Designing a minibinder against a Pedobacter RNA polymerase alpha C-terminal domain-containing protein

Target sequence: MQEKRQGNEGFLDRAIDQLPVSDHFKNKSVELGFSTIRNITDLGWGKVMKLNGFCYSWFNELVKLLKNQGLLELLETK

Starting binder sequence: QKDLSWLKGFLPQVIRDYMSGKVSDEELRESVKTIKDTLGDDFIKFLRKVAREDPEMAEVVEALEEEQ

Computed backbone of the complex, before any changes:
Amino acid sequence: MQEKRQGNEGFLDRAIDQLPVSDHFKNKSVELGFSTIRNITDLGWGKVMKLNGFCYSWFNELVKLLKNQGLLELLETK
Amino acid sequence: QKDLSWLKGFLPQVIRDYMSGKVSDEELRESVKTIKDTLGDDFIKFLRKVAREDPEMAEVVEALEEEQ
């Protein structure tokens, strides 16, 4: 077992329907065209907030999920 | 304490959507709670910065600050 919890790459590529998130988050993610969290973070916050079908409850859950993993900075564009 | 530019885009967007009737009171409060949870002790300073930089939403932001 590694002393450091650095397996976040696995989290980013895991199917959203296998994550501990609400059914609403899973359903909206499919509607927006996303299968993994990496699909979302690759866009960055600006494009995500402009998506057709964007809703604040979905984004708020996304932020909570990323914060819980220590990955909020991935919402930033490169 | 990281600079999170998404917050600088997110709060103005949800307030404008609220002012235009696209976002309910509940959705606004949920979104503000998300920002507060993200920023912790920096939350009030952030609200004041937004109000200072965008006079059109200052009244809404000041009301949000008073609710805290």
């Amino acid at each position: 077992m590694q002393e450091k919890r650095q397996g976040n790459e696995g989290f980013l590529d895991r199917a959203i329907d296998q994550l501990p998130v609400s059914d609403h988050f899973k359903n909206k993610s499919v509607e927006l065209g996303f299968s993994t969290i990496r699909n979302i973070t690759d866009l960055g916050w600006g494009k995500v907030m402009k998506l057709n079908g964007f809703c604040y409850s979905w984004f708020n859950e996304l932020v909570k999920l990323l914060k819980n993993q220590g990955l909020l900075e991935l919402l930033e564009t490169k | 304490q990281k600079d999170l530019s998404w917050l600088k885009g997110f709060l103005p967007q949800v307030i404008r959507d609220y002012m235009s009737g696209k976002v309910s009171d509940e959705e606004l409060r949920e979104s503000v709670k998300t920002i507060k949870d993200t920023l912790g002790d920096d939350f009030i300073k952030f609200l004041r910065k937004v109000a200072r930089e965008d006079p059109e939403m200052a009244e809404v932001v000041e009301a949000l600050e008073e609710e805290q």

All structures and outcomes described here are model predictions, and none has been measured in an experiment.

Round 1. In the binder's first helix, Trp6 rests against target Trp45, Phe59, Val63, Leu72 and Leu75, while Thr38 in its second helix only grazes target Val63, Lys67 and Leu72. What do the mutations Trp6Met and Thr38Val do?

Result: Predicted affinity increases greatly, and this design becomes the parent, the best so far and the basis for further mutations. Met6 keeps the tryptophan's partners except Leu75, along with a backbone hydrogen bond to target Glu76. Val38 packs against target Lys67 and Leu72. Flexible methionine may fit this hydrophobic patch more easily, and valine may suit its edge better than polar threonine, but their contributions cannot be separated.

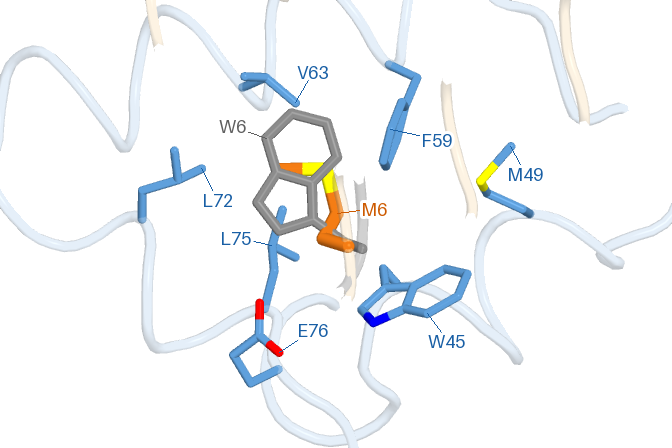
Trp6Met near target Trp45, Phe59, Val63 and Leu72, with the old side chain gray, the new one orange and target residues blue. These views use one predicted model apiece and draw its polar contacts as dashes; the text goes by what most predictions agree on, which may be fewer bonds.

Round 2. Binder Leu4, in the opening loop, touches target Leu72 and Glu76, and binder Gln13 in the first helix lies against target Met49. How does Leu4Thr with Gln13Phe fare?

Result: The calculation strongly disfavors the pair. Phe13 reaches target Tyr56 as well as Met49, but Thr4 makes no lasting contact. Losing leucine's hydrophobic cover over target Leu72 is one plausible cost.

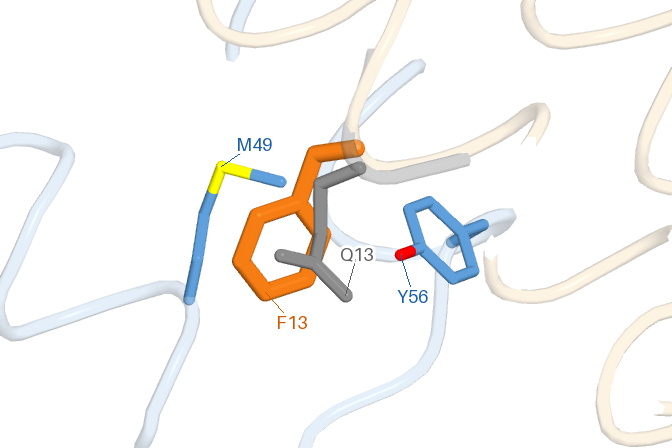
Gln13Phe beside target Met49 and Tyr56.

Round 3. Binder Ser5, in the first helix, hydrogen bonds to target Trp45 and Glu76, and binder Ser31, in the second, to target Asn60. What follows from Ser5Ile and Ser31Trp?

Result: Predicted affinity decreases sharply. Ile5 has no hydroxyl and only brushes the serine's partners. Trp31 spreads over target Tyr56, Phe59, Asn60 and Val63 and bonds to the Tyr56 backbone, but binder Met6 loses target Phe59. The large ring may crowd its neighbors.

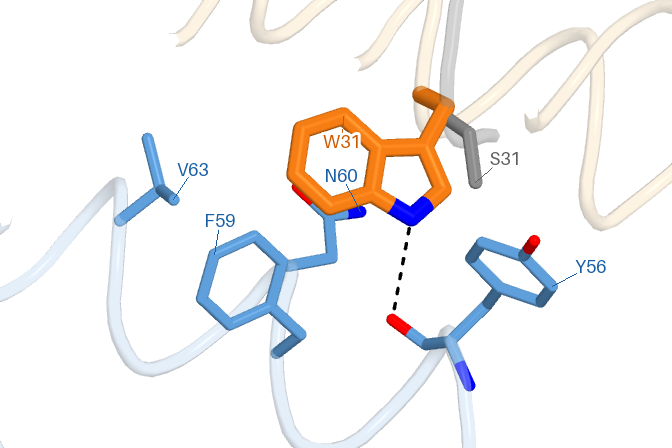
Ser31Trp among target Tyr56, Phe59, Asn60 and Val63.

Round 4. Phe10 in the binder's first helix packs against target Met49, Tyr56 and Phe59, while binder Val32 and Glu65 have no stable target contact. What happens with Phe10His, Val32Ala and Glu65Ile?

Result: The set is disfavored by the calculation. His10 keeps target Phe59 and hydrogen bonds to target Asn60, but leaves Met49 and Tyr56. A smaller, polar ring probably covers this hydrophobic surface less well, though the other mutations could affect the binder's fold.

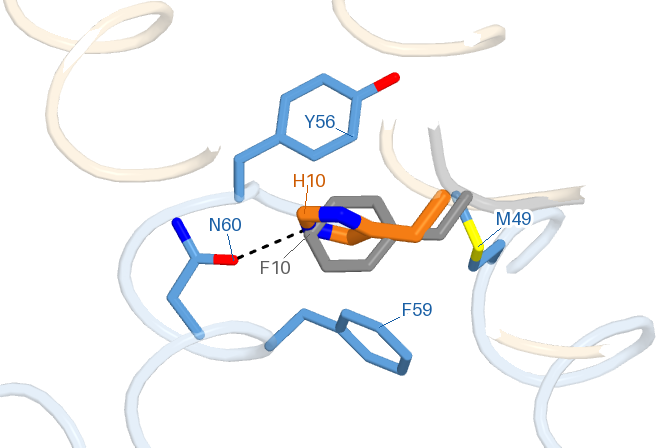
Phe10His with target Met49, Tyr56, Phe59 and Asn60.

Round 5. With binder Gln13 against target Met49 and binder Ser31 bonded to target Asn60, what is the effect of Gln13Lys and Ser31Ala?

Result: There is a large decrease in predicted affinity. Lys13 adds contact with target Tyr56, but Ala31 cannot make the serine's hydrogen bond, and binder Ser5 loses its bond to target Trp45. The missing bonds may matter, as may a charge beside nonpolar surface.

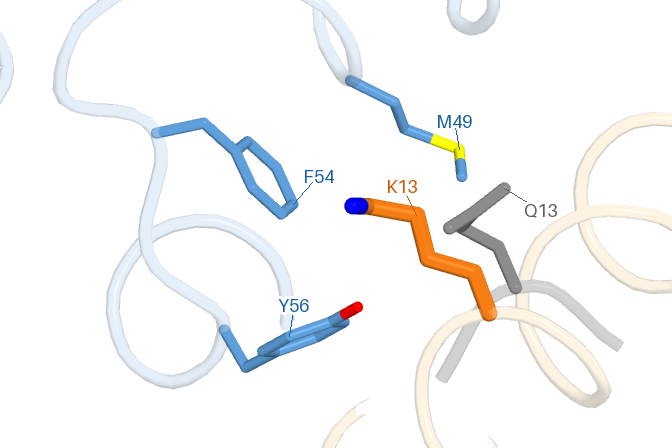
Gln13Lys near target Met49, Phe54 and Tyr56.

Round 6. Binder Gln1, at the chain's start, and Met57 and Glu66, in its fourth helix, make no sustained contact with the target. How do Gln1Ser, Met57Ser and Glu66Ala compare with the parent?

Result: The calculation favors them, and this design is the new parent. None of the new residues engages the target either, so contacts do not explain the gain.

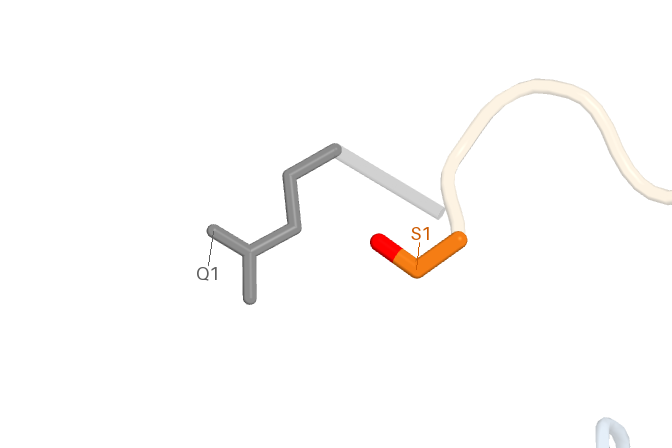
Gln1Ser, with the old binder laid onto the new pose and no target residue near enough to draw.

Round 7. In this parent, binder Phe10 lies against target Tyr56 and Phe59, and Lys49 in the binder's third helix has no steady partner on the target. What do Phe10Trp and Lys49Glu bring?

Result: Predicted affinity is essentially unchanged, and the parent stays. Trp10 adds target Met49, Asn60 and Val63 to its contacts. Meanwhile binder Thr34 stops packing on target Asn60, and binder Asp3 comes near the like-charged target Glu76. The site appears to have room for a larger ring.

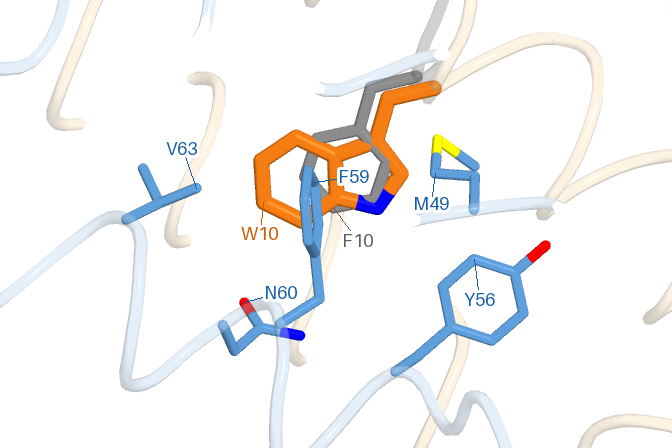
Phe10Trp among target Met49, Tyr56, Phe59, Asn60 and Val63.

Round 8. Along the binder's first helix, Ser5 bonds to target Glu76 through both side chain and backbone, Val14 touches target Tyr56, and Asp17 both touches and hydrogen bonds to that tyrosine. What comes of Ser5Pro, Val14Lys and Asp17Glu?

Result: The trio is heavily disfavored by the calculation. The model cannot place this binder reliably, so its contacts are unknown. Proline lacks both a hydroxyl and a backbone NH, and lysine brings charge to a packing position, so either could be harmful.

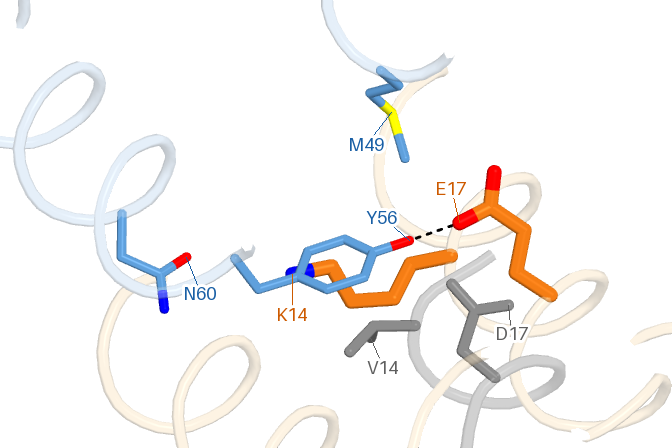
Asp17Glu and Val14Lys with target Met49, Tyr56 and Asn60.

Round 9. Binder Gly9 in the first helix skims target Trp45, binder Val14 meets target Tyr56, and binder Glu30 in the second helix skims target Asn60. How does the design respond to Gly9Val, Val14Ile and Glu30Leu?

Result: Predicted affinity decreases. Val9 packs against target Trp45, while Ile14 and Leu30 keep the old contacts. Hydrogen bonds are rearranged: binder Gln13 and Val38 gain bonds to target Tyr56 and Lys67, but binder Met6 and Thr34 lose theirs to target Glu76 and Asn60. The added bulk may shift the helices.

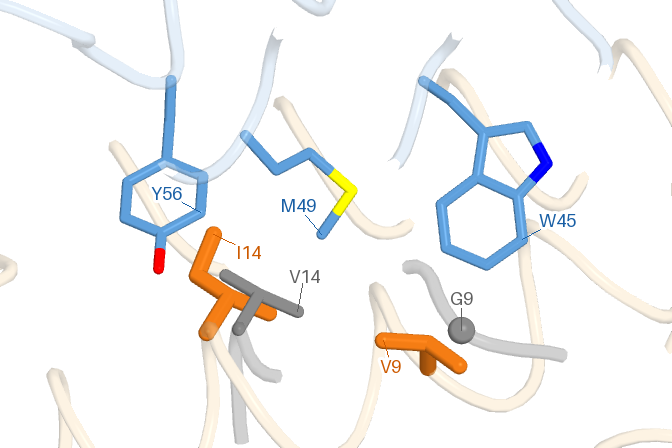
Val14Ile and Gly9Val near target Trp45, Met49 and Tyr56.

Round 10. Binder Lys2 and Val32 lack steady target contacts, and binder Gln13 touches target Met49. What is the outcome of Lys2Pro, Gln13Phe and Val32Ala?

Result: The calculation disfavors this combination. Pro2 touches target Glu73 and binder Asp3 forms a salt bridge with target Lys67, but the bond from binder Thr34 to target Asn60 disappears. Phe13 touches only target Met49. It has now appeared in two disfavored designs, though never alone.

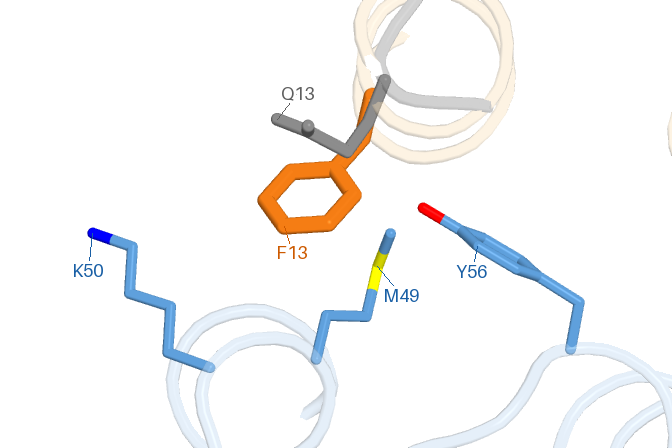
Gln13Phe near target Met49, Lys50 and Tyr56.

Round 11. Binder Ser5 and Ser31 hydrogen bond to target Glu76 and Asn60, respectively. What if both stay polar, through Ser5Thr and Ser31Asp?

Result: Predicted affinity decreases steeply. Thr5 has a hydroxyl yet loses the bonds to target Glu76, perhaps because its branched shape fits poorly. Asp31 keeps the bond to target Asn60 and touches target Tyr56, but binder Thr34 loses its own bond to Asn60. Polarity alone seems insufficient.

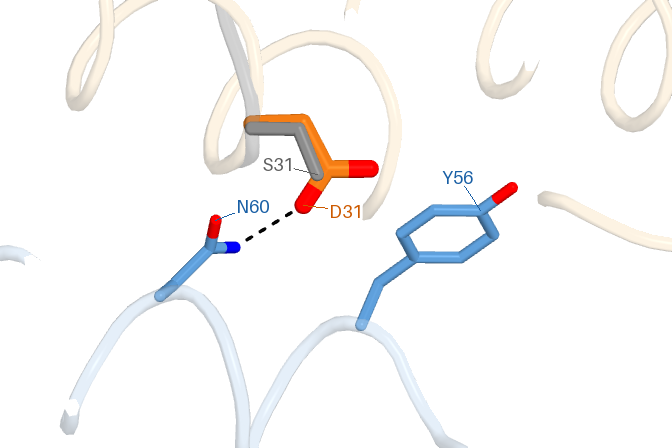
Ser31Asp beside target Tyr56 and Asn60.

Round 12. Binder Met6 sits among target Trp45, Phe59, Val63 and Leu72, binder Gly9 skims target Trp45, and binder Phe10 covers target Tyr56 and Phe59. How do Met6Tyr, Gly9Met and Phe10Val fare?

Result: They are strongly disfavored by the calculation. Tyr6 bonds to the backbone of target Leu72, but gives up target Val63 and the backbone bond to target Glu76. Met9 lies against target Trp45. Val10 keeps the ring's partners and adds target Met49, though it probably fills the space less well. Binder Thr34 again loses its hydrogen bond.

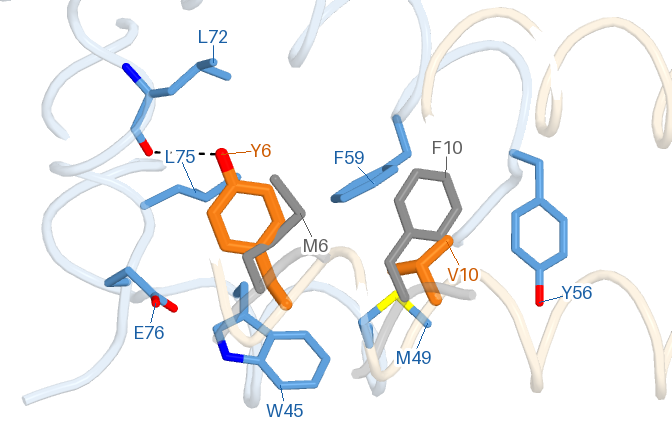
Met6Tyr and Phe10Val with target Trp45, Met49, Tyr56, Phe59, Leu72, Leu75 and Glu76.

Round 13. Binder Gly9 and Glu30 make only glancing contact with target Trp45 and Asn60, respectively. What do Gly9Asp and Glu30Val do?

Result: A large decrease in predicted affinity follows. Asp9 presses on target Trp45, Val30 grazes target Asn60 and Lys64, and binder Thr34 no longer bonds to Asn60. Shielding a carboxylate from water against an aromatic ring may be costly, as may removing an acid near target Lys64.

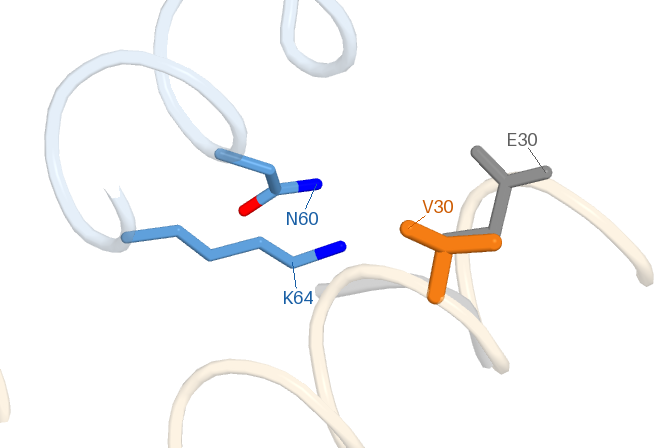
Glu30Val near target Asn60 and Lys64.

Round 14. Binder Val14 touches target Tyr56, and binder Glu30 skims target Asn60. What happens with Val14Ile and Glu30Leu when position 9 remains glycine?

Result: The calculation disfavors the pair by a wide margin. Both residues keep the same partners, but the bond between binder Thr34 and target Asn60 is lost. Round 9 differed only by Gly9Val and fell less, which suggests that valine against target Trp45 helps in this background.

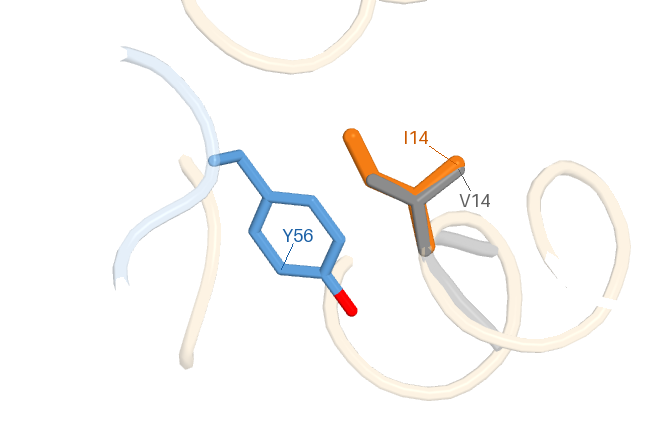
Val14Ile beside target Tyr56.

Round 15. Binder Ser5 bonds to target Glu76, binder Phe10 covers target Tyr56 and Phe59, and Ala58 in the binder's fourth helix has no stable target contact. What follows from Ser5Arg, Phe10Ala and Ala58Lys?

Result: Predicted affinity decreases greatly. Arg5 hardly reaches target Glu76, and Ala10 touches only target Trp45. Binder Met6 loses target Phe59, and binder Thr34 loses its hydrogen bond. A salt bridge from binder Asp3 to target Lys67 appears, but probably cannot offset the missing ring and bonds.

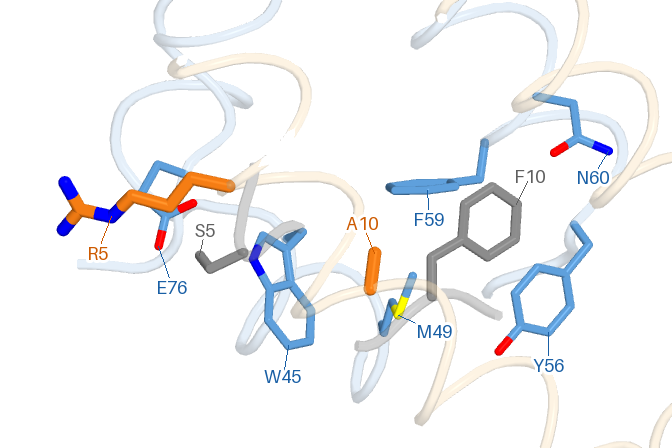
Phe10Ala and Ser5Arg with target Trp45, Met49, Tyr56, Phe59, Asn60 and Glu76.

Round 16. Binder Ser5 pairs with target Glu76, binder Phe10 with target Tyr56 and Phe59, and binder Gln13 with target Met49. How do Ser5Arg, Phe10Tyr and Gln13Asn compare?

Result: This design is disfavored by the calculation. Arg5 forms a salt bridge with target Glu76, and Asn13 trades target Met49 for a backbone bond to target Tyr56. Tyr10 keeps the aromatic packing and bonds to target Asn60, while binder Thr34 loses its bond there. The salt bridge may be a poor substitute for serine's short-range hydrogen bonds.

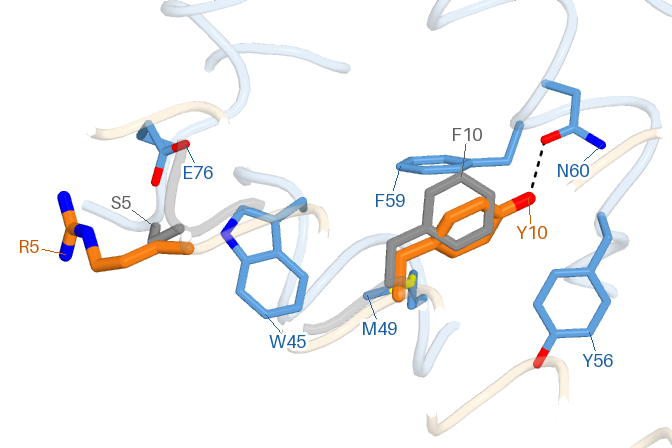
Phe10Tyr and Ser5Arg with target Trp45, Met49, Tyr56, Phe59, Asn60 and Glu76.

Round 17. Binder Phe10 rests on target Tyr56 and Phe59, and binder Val23, in the loop after the first helix, also meets that tyrosine. What is the effect of Phe10Trp with Val23Ile?

Result: Predicted affinity holds about level, so the parent is kept. Trp10 extends to target Met49 and Val63, Ile23 stays on target Tyr56, and binder Gln13 gains a hydrogen bond to it. As in round 7, tryptophan seems tolerated without a clear advantage.

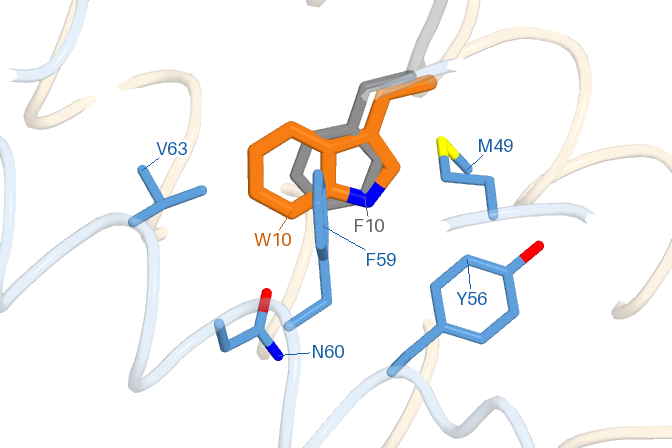
Phe10Trp with target Met49, Tyr56, Phe59, Asn60 and Val63.

Round 18. Binder Met6 contacts target Trp45, Phe59, Val63 and Leu72, while Thr34 in the binder's second helix bonds to target Asn60 and packs against it, Val63 and Lys64. What do Met6Phe and Thr34Ser do?

Result: The calculation disfavors them. Phe6 gains target Leu75 but loses target Phe59 and the backbone bond to target Glu76. Ser34 merely touches target Asn60. A rigid ring may fit less well than methionine, and threonine's methyl group may both pack and orient its hydroxyl.

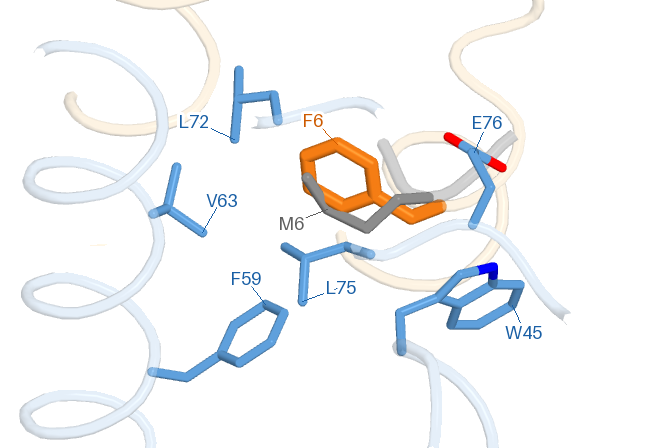
Met6Phe among target Trp45, Phe59, Val63, Leu72, Leu75 and Glu76.

The best design is the parent from round 6, carrying Gln1Ser, Trp6Met, Thr38Val, Met57Ser and Glu66Ala. Its predicted affinity is far above that of the starting binder, and its interface is modelled with confidence.

Final binder sequence: SKDLSMLKGFLPQVIRDYMSGKVSDEELRESVKTIKDVLGDDFIKFLRKVAREDPESAEVVEALEAEQ

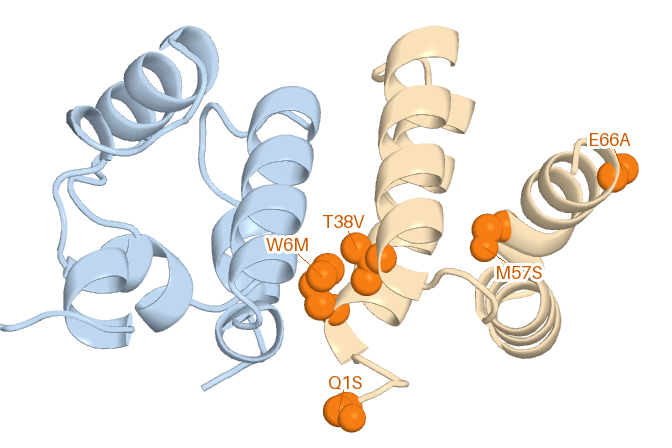
The final complex, with the target pale blue, the binder pale orange and side chains that differ from the start as orange spheres.

The predictions favor a binder that covers the target's hydrophobic surface with well-fitted side chains, although most preferences are inferred from mutations made together. Target Trp45, Phe59, Val63 and Leu72 are best served by flexible methionine at binder position 6, with Leu4 and Val38 alongside against Leu72. Binder position 10 calls for phenylalanine or tryptophan over target Tyr56 and Phe59. Binder Val14, Asp17 and Val23 surround that tyrosine, and binder Gln13 meets target Met49.

Small hydroxyl-bearing residues are favored for the hydrogen bonds: binder Ser5 to target Glu76, and binder Ser31 and Thr34 to target Asn60. Every design that replaced one of these was disfavored, and many other disfavored designs lost the Thr34 bond indirectly.

The predictions argue against aromatic rings at binder position 6, small or polar residues at 10, an acid at 9, and hydrophobic replacements for Glu30. Extra contacts count for little in these models when they come at the expense of the existing packing and hydrogen bonds.